An aspartate in a surface loop marks this site on a DUF3168 domain-containing protein from Vagococcus. Beside it run a β-strand with accessible backbone groups and a helical surface bearing hydrophobic side chains. The binder is a nanobody (VHH) of 113 residues.

Target sequence: MEQVNIKAVIVQLLGEFKTDGTLKQVKTDYPKSWNDFPTAIHRTSSKPYFVDADQKELQTQWHITIELYHNKSLTDIVKRISERFNDVRINLSDKDANTANLRRVILEAEFIVDNTLKIVYEK

Starting nanobody: QVQLQESGGGLVQPGGSLRLSCAASGTFLIILKMGWYRQAPGKERELVASITSGGSTKYAESVEGRFTISRDNVKNTLYLQMNSLKPEDTAMYYCRDYLFDSWGQGTQVTVSS

Predicted complex (target, then binder):
Amino acid sequence: MEQVNIKAVIVQLLGEFKTDGTLKQVKTDYPKSWNDFPTAIHRTSSKPYFVDADQKELQTQWHITIELYHNKSLTDIVKRISERFNDVRINLSDKDANTANLRRVILEAEFIVDNTLKIVYEK
Amino acid sequence: QVQLQESGGGLVQPGGSLRLSCAASGTFLIILKMGWYRQAPGKERELVASITSGGSTKYAESVEGRFTISRDNVKNTLYLQMNSLKPEDTAMYYCRDYLFDSWGQGTQVTVSS
């Protein structure tokens, strides 16, 4: 039985933004040097939320983080990405990097996926 | 990715009703916000109605009270019930999935006297 793979959804989505030029790079690890802007770094994790008597995971809780780095304003990029997740509350935080005038925005979300109905809701 | 297929358009007289359907399928299918748009000849495509995964709806002012958006999550199908149709509703109607910004090919609705 195949469960909904939110990691694959995020990879596909950010890949589309890379292809259309909104993002220069998409990664899962911090680069050793910051040469490409804008860059997105994403992480996902999950845990069971509801499991039936046959140990079938019917609902999964997902946590996603997308960190955006740019040497210019991130406002438009944050808007474009956030609009794709209109059903889901996105928490935003913003902090400059220590060694450069480097902007960072972190988009963070948690939600429940129903693996049968393919829908998303908040806990 | 998501594939969208509209159906249910046709020719109808003023005051009549139609129900549009949009079947969603594909790799990475997950149902978030979806919507109906329309485009009349010589005009820009406009939002008609949208619905979130949780069931919250929005309507264009020109159709509010006459059109109803709904969704069957078991069938992964989006609906638009159109009542009290007017000639001004004549347009190509498109289904949209917001997560991947996917569009169907459209279904024509023609309201003629």
């Amino acid at each position: 039985m195949e469960q909904v793979n939110i990691k694959a959804v995020i990879v596909q989505l950010l890949g589309e933004f890379k292809t259309d030029g909104t993002l220069k790079q998409v990664k899962t690890d911090y680069p050793k040097s910051w040469n490409d802007f804008p860059t997105a770094i994403h992480r996902t994790s999950s845990k069971p939320y509801f499991v039936d008597a046959d140990q079938k995971e019917l609902q999964t809780q997902w946590h996603i983080t997308i960190e955006l780095y740019h040497n210019k304003s991130l406002t438009d990029i944050v808007k474009r990405i956030s609009e794709r997740f209109n059903d889901v509350r996105i928490n935003l935080s913003d902090k400059d990097a220590n060694t450069a005038n480097l902007r960072r925005v972190i988009l963070e979300a948690e939600f429940i996926v129903d693996n049968t109905l393919k829908i998303v809701y908040e806990k | 990715q998501v594939q969208l297929q509209e159906s249910g358009g046709g020719l109808v007289q003023p005051g009549g009703s139609l129900r549009l359907s949009c079947a969603a399928s594909g790799t990475f299918l997950i149902i978030l916000k979806m919507g109906w748009y329309r485009q009349a000849p010589g005009k820009e495509r406009e939002l008609v109605a949208s619905i979130t995964s949780g069931g919250s709806t929005k309507y264009a002012e020109s159709v509010e009270g006459r059109f109803t958006i709904s969704r069957d999550n078991v069938k992964n199908t989006l609906y638009l019930q159109m009542n009290s149709l007017k000639p001004e509703d004549t347009a190509m109607y498109y289904c949209r999935d917001y997560l991947f910004d996917s569009w169907g090919q459209g279904t024509q609705v023609t309201v003629s006297s």

All structures and outcomes described here are computed by a structural model and remain plausible but unverified predictions. Numbering is sequential along each chain, so it differs from standard antibody schemes. Mutations are always in the binder, and each variant is built on and compared with the current lead, initially the starting nanobody.

The first variant is F28G/S53N/G54R. Phe28 in CDR1 rests on the target's Ala8 and Gln12. In CDR2, Ser53 hydrogen-bonds to the target's loop aspartate, Asp87, and to its Val120 backbone, while Gly54 has no lasting contact. Predicted binding is stronger than in the starting design, and this variant becomes the current lead. The Gly28 backbone bonds to target Glu2 and Asn5, Asn53 keeps the serine's bonds and adds one to the target's Lys118 backbone, and Arg54 grazes the strand. Framework Asn73 also bonds to that Lys118 backbone, as binder Ile31 lets go of it. Better pairing with the target's main chain may explain the gain, though no single mutation can be credited.

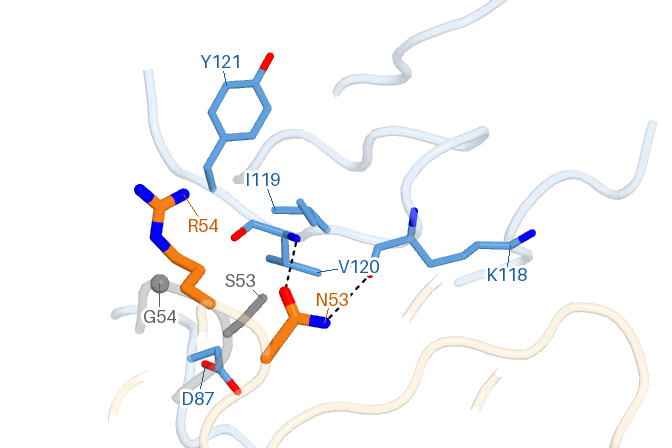
S53N and G54R near target Asp87 and Lys118 to Tyr121, with old side chains in gray, new ones in orange and target residues in blue. Throughout, dashed lines are the polar contacts of just the one model drawn; the text counts only contacts that most of the models share.

L99F enlarges a CDR3 leucine that lies against target Arg84 and bonds to it through its own backbone. The variant's modelled binding falls far short of the current lead. Phe99 reaches target Val9, Leu13 and Phe85, but binder Ile30 leaves target Val4 and Lys118, and Asn53 loses its backbone bond to Asp87. In this background, the ring seems to be accommodated at the other loops' expense.

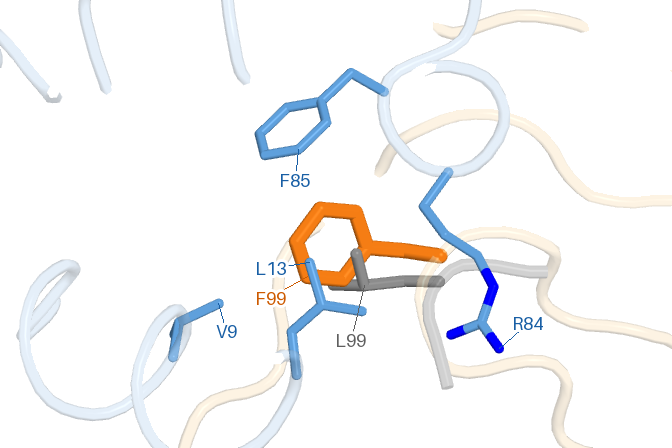
L99F among target Val9, Leu13, Arg84 and Phe85.

K33E reverses the charge of a CDR1 lysine that packs against target Asn86 and donates or accepts a backbone hydrogen bond at Asp87. With this mutation, binding is likely to be much poorer. The model finds no reliable placement for the binder, plausibly because a carboxylate near the target's Asp87 turns attraction into repulsion.

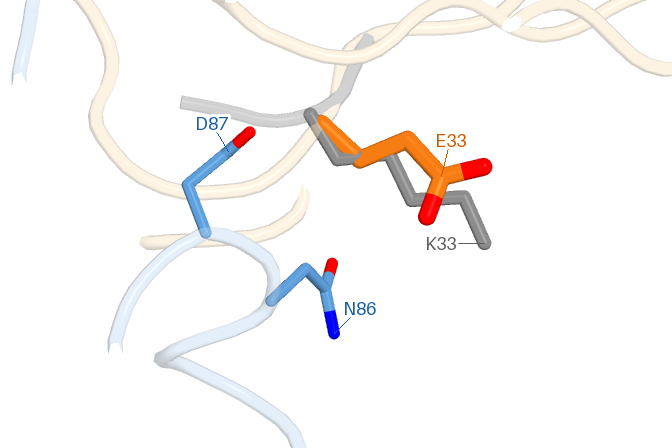
K33E overlaid on the earlier design's pose, beside target Asn86 and Asp87.

D101V replaces a CDR3 aspartate that only brushes target Arg84. The predicted association is far weaker than in the current lead, and no dependable complex emerges. So slight a contact does not explain this. The aspartate may attract the arginine at a distance or help shape CDR3.

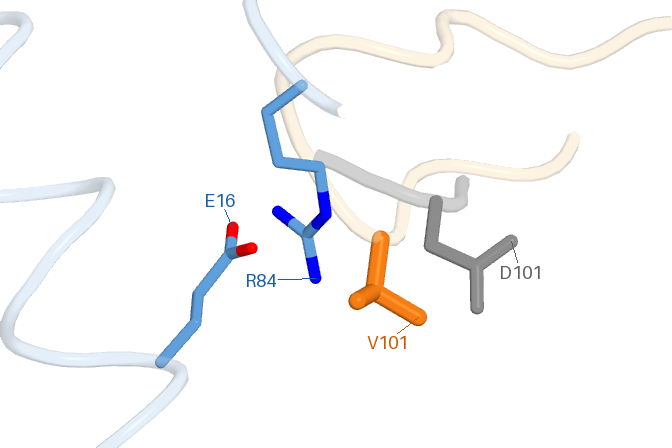
D101V with target Glu16 and Arg84.

G28D/R54G/F100L alters all three CDRs. Gly28 bonds through its backbone to target Glu2 and Asn5, Arg54 skims the strand, and Phe100 covers the helical residues Val9, Gln12, Leu13 and Glu16. Computed binding greatly underperforms the current lead, and the binder's position is unresolved. A leucine may cover the helix less well than a ring, but the three effects cannot be separated.

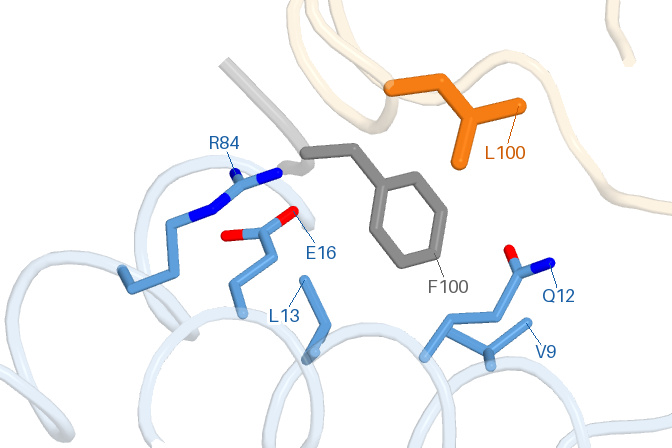
F100L facing target Val9, Gln12, Leu13, Glu16 and Arg84.

R54G/Y98G removes two peripheral side chains: Arg54, near the target strand, and Tyr98 in CDR3, which lightly touches target Arg84 and Asn86. Binding is expected to be much poorer, and again the model settles on no arrangement. Either residue may support its loop more than its contacts suggest, and added glycines could make the loops costlier to order.

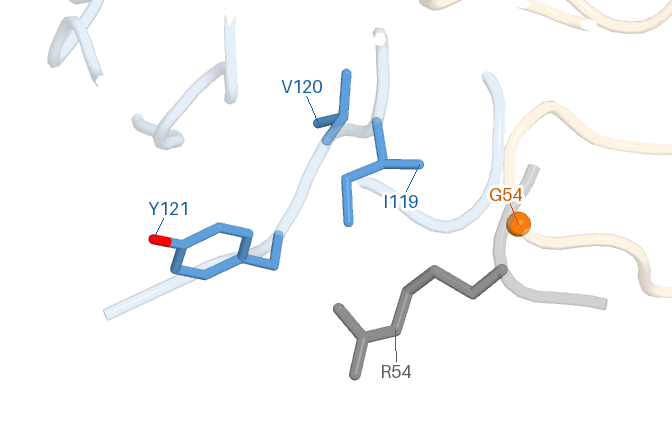
R54G beside target Ile119, Val120 and Tyr121.

L29G trims a CDR1 leucine in marginal contact with target Val4 and Lys118. The modelled interaction is stronger than in the current lead, and the mutation is carried forward. Gly29 is just as marginal, but Arg54 now bonds to the target's Val120 backbone and lies on Tyr121, and Leu99 meets target Phe85. Framework Val74 releases target Leu117. The benefit appears indirect, perhaps because a less bulky, more pliable CDR1 lets the other loops settle.

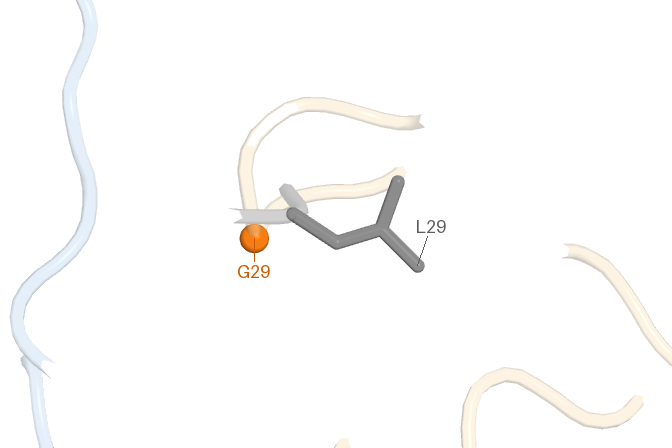
L29G, with no target residue close enough to be drawn.

Y98F/L99F removes the hydroxyl from Tyr98, at the fringe of target Arg84 and Asn86, and enlarges Leu99, which sits on Arg84 and Phe85. Predicted binding outperforms the current lead, and both mutations are retained. Phe98 remains peripheral, while Phe99 keeps the backbone bond to Arg84 and extends to target Val9 and Leu13, a hydrophobic patch well suited to a ring. Unlike the earlier L99F variant, this one shows no loss of contacts elsewhere. Gly29, Phe98 or both may allow the ring to fit.

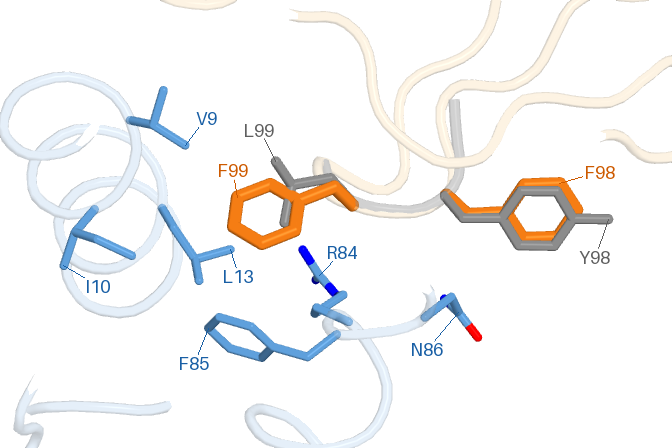
Y98F and L99F near target Val9, Ile10, Leu13, Arg84, Phe85 and Asn86.

G26Y/G29V/F99D changes Gly26 in CDR1, whose backbone bonds to target Gln12, the barely engaged Gly29, and Phe99 on the hydrophobic patch. Binding is likely to be far poorer, with no credible docking. Placing a carboxylate against target Val9, Leu13 and Phe85 should be costly, although the extra bulk in CDR1 may also contribute.

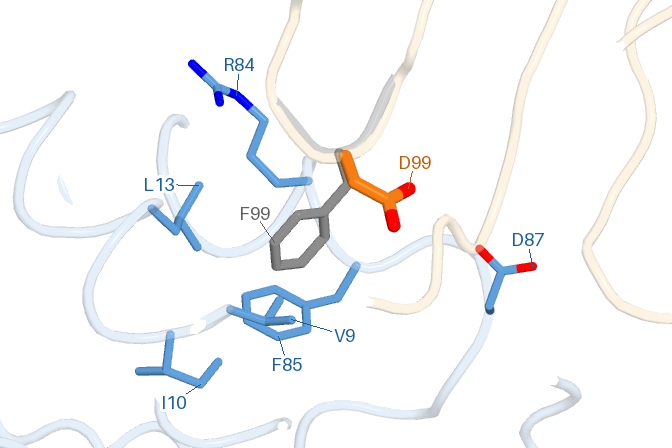
F99D overlaid on the earlier design's pose, among target Val9, Ile10, Leu13, Arg84, Phe85 and Asp87.

G26N gives a polar side chain to the glycine whose backbone bonds to target Gln12. The predicted interaction is about as strong as in the current lead, which stays unchanged. Asn26 loses the bond and only grazes Gln12, suggesting that this contact contributes little.

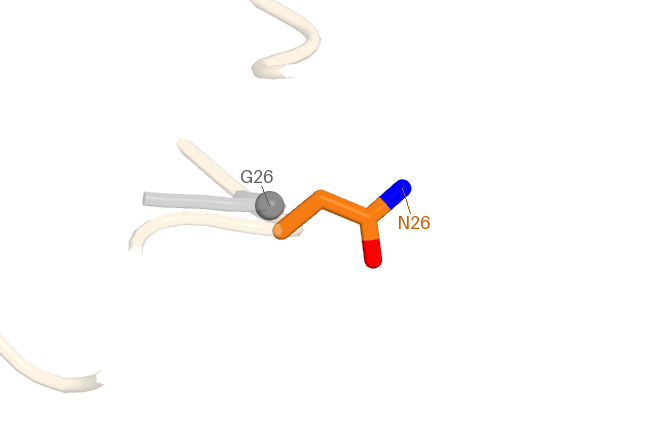
G26N, with no target residue near enough to appear.

G29L/L32F restores the leucine at position 29, where glycine skims target Val4 and Lys118, and enlarges Leu32, a CDR1 residue packed against target Asp87 and Val120. Modelled binding is far below that of the current lead. Phe32 keeps the same partners and binder Val74 regains target Leu117, but Ile30 comes away from target Val4, Lys118 and Ile119. Added bulk on one or both sides of Ile30 probably displaces it.

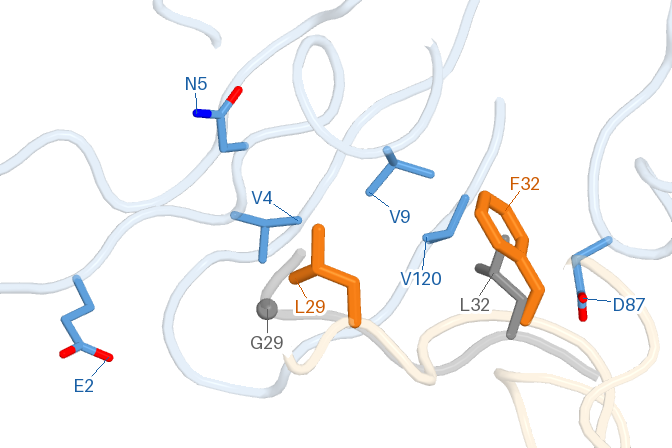
G29L and L32F with target Glu2, Val4, Asn5, Val9, Asp87 and Val120.

I30P replaces the CDR1 isoleucine that nestles against target Val4, Lys118 and Ile119. Binding is expected to be much poorer, and the model cannot place the binder with confidence. Proline offers less hydrophobic reach and constrains the backbone, and either could unseat the loop.

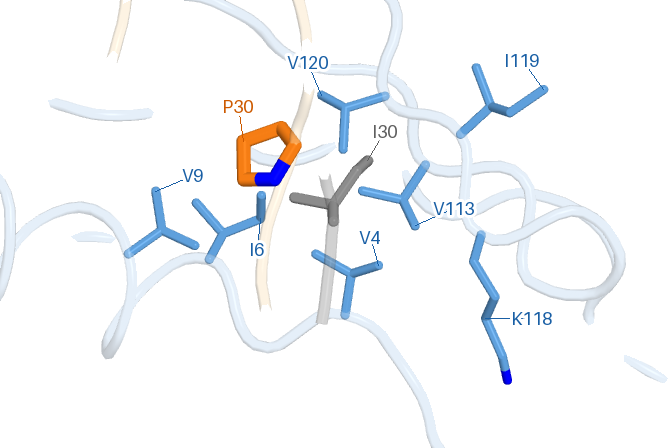
I30P near target Val4, Ile6, Val9, Val113 and Lys118 to Val120.

I30S/N53R changes the same isoleucine together with Asn53, which bonds to target Asp87 and to the backbone of Lys118 and Val120. The computed interaction is far weaker than in the current lead, with no well-defined complex. Serine presumably gives up hydrophobic packing, and arginine may be too long to reproduce the amide's bonds. Their shares of the loss are unknown.

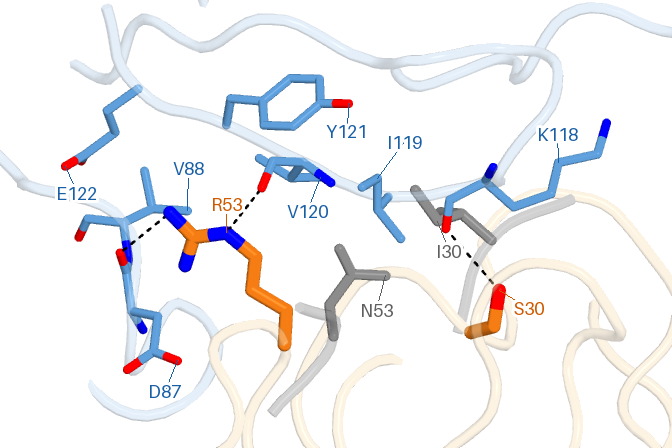
I30S and N53R near target Asp87, Val88 and Lys118 to Glu122.

G28D, now on its own, replaces the glycine whose backbone pairs with that of target Asn5. Predicted binding parallels the current lead, and the mutation is not adopted. Asp28 preserves the pairing, which needs no particular side chain, and adds contact with target Ala8. This points toward R54G or F100L as the source of the loss in G28D/R54G/F100L, although the background has since changed.

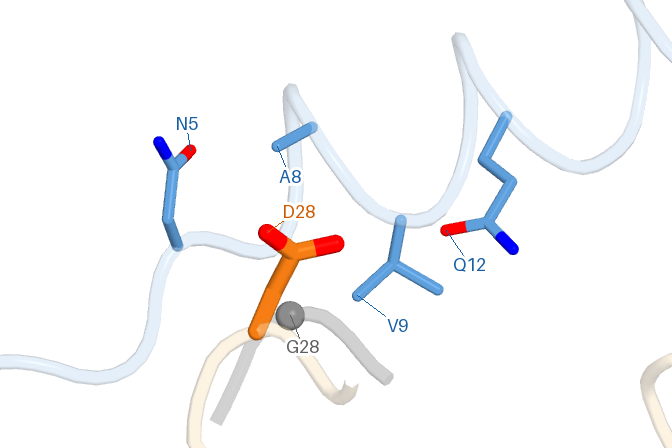
G28D beside target Asn5, Ala8, Val9 and Gln12.

L32V shortens the leucine lying on target Asp87 and Val120. Binding is likely to be much poorer. Val32 makes no persistent contact, binder Ile30 and Ile31 now touch Val120, and Lys33 loses its backbone bond to Asp87. The shorter, β-branched side chain apparently cannot span the gap, and the neighbors' new contacts do not compensate.

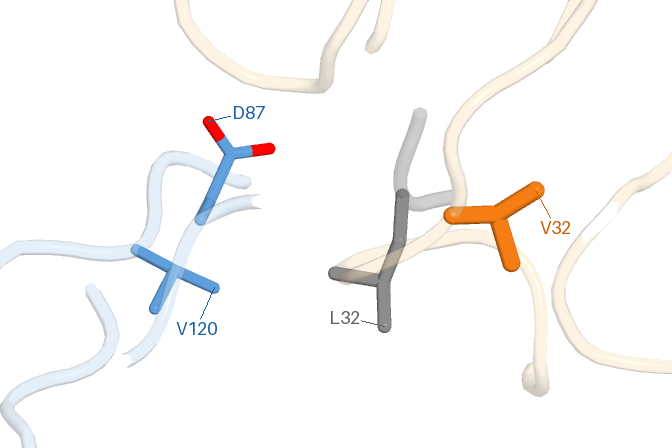
L32V opposite target Asp87 and Val120.

G29Y/K33E/N53L alters the lightly engaged Gly29 and two partners of target Asp87: Lys33, which also touches Asn86, and Asn53, which also bonds to the strand. The predicted association is far weaker than in the current lead, and no trustworthy orientation is found. K33E alone had this effect earlier and may suffice. Leucine also lacks the amide needed for side-chain bonds to the strand.

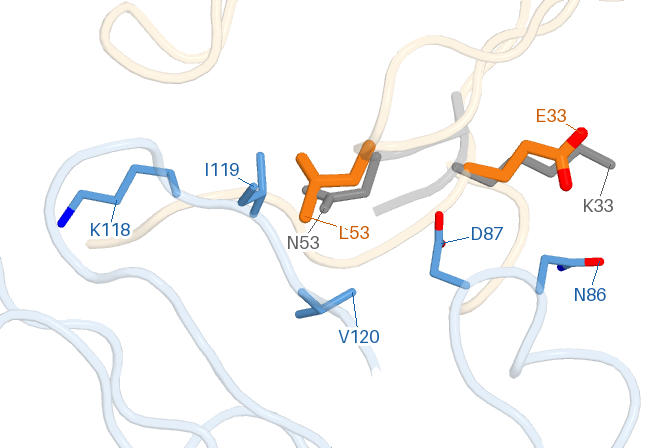
K33E and N53L overlaid on the earlier design's pose, near target Asn86, Asp87 and Lys118 to Val120.

L32Y/R54G replaces Leu32, on target Asp87 and Val120, and Arg54, which bonds to the backbone of both and packs against Tyr121. Computed binding greatly underperforms the current lead. Tyr32 contacts target Val9 instead, binder Thr27 meets Ala8 and Val9, and Gly54 holds nothing. Both positions lose their grip on the target's loop and strand, and either loss could be responsible.

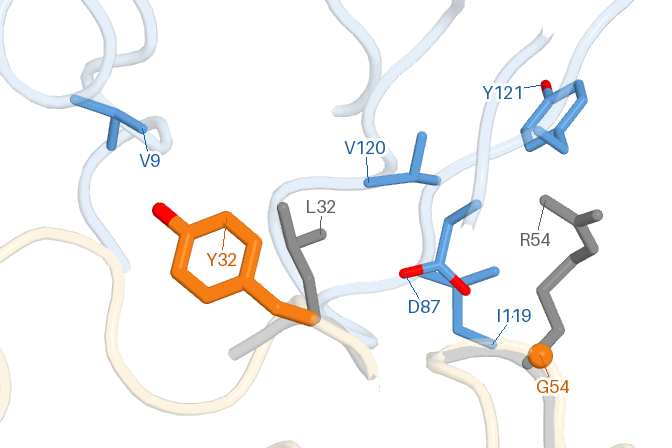
L32Y and R54G with target Val9, Asp87 and Ile119 to Tyr121.

R54Y/F98E exchanges the same arginine and Phe98, which borders target Arg84 and Asn86. Binding is expected to be poorer, though less drastically than in the preceding variant. Tyr54 lies on target Val88 and Arg89 without the arginine's bonds, and Glu98 merely brushes Arg84. Binder Leu32 moves from Asp87 to Val88, Lys33 leaves Asn86, and Ile30 leaves Ile119. The binder seems to shift, though neither mutation is isolated as the cause.

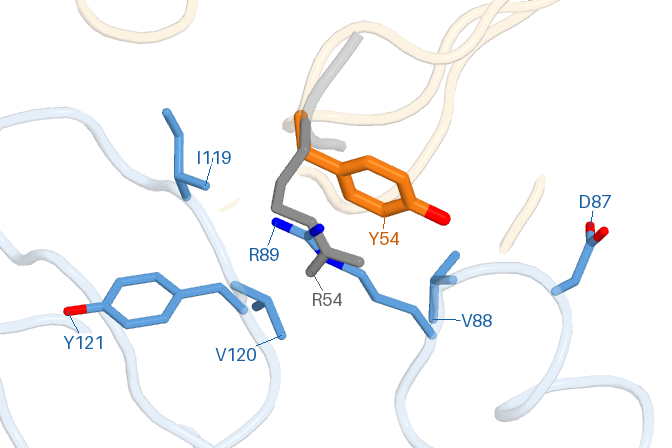
R54Y near target Asp87 to Arg89 and Ile119 to Tyr121.

The best design overall is F28G/L29G/S53N/G54R/Y98F/L99F. It is predicted to bind far better than the starting nanobody, with a confidently modelled interface.

Final sequence: QVQLQESGGGLVQPGGSLRLSCAASGTGGIILKMGWYRQAPGKERELVASITNRGSTKYAESVEGRFTISRDNVKNTLYLQMNSLKPEDTAMYYCRDFFFDSWGQGTQVTVSS

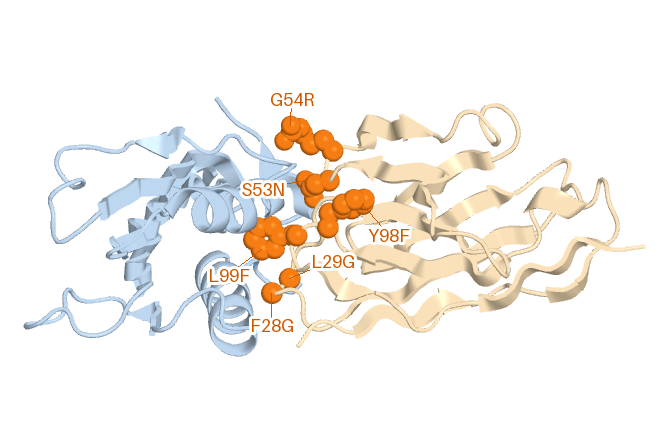
The final complex, with the target in pale blue, the binder in pale orange and side chains that differ from the start as orange spheres.

The predictions favor a binder that combines polar recognition of the target's Asp87 loop and Lys118 to Tyr121 strand with close hydrophobic packing. On the polar side, they favor a positive Lys33 near Asp87, a compact amide at position 53 for the strand backbone, and the long hydrogen-bond donor Arg54. Framework Asn73 adds a bond to the strand. The evidence for positions 53 and 54 comes only from combined mutations.

For packing, the model prefers Ile30 against target Val4, Lys118 and Ile119, and a leucine-sized residue at position 32 against Asp87 and Val120. Phe99 and Phe100 cover the patch around target Val9, Gln12, Leu13 and Phe85, although Phe99 is favored only in the company of Gly29 and Phe98. Binder positions 26 and 28 interact through their backbones and tolerate the small polar replacements tried.

The clearest things to avoid are a negative charge at position 33, proline at 30, valine at 32 and valine in place of Asp101. Bulk at 29, aromatic rings at 32, serine at 30, aspartate at 99 and removal of Arg54 also accompany poorer predictions. Sparse contact does not make a position free to change, as Gly29 and Asp101 both illustrate.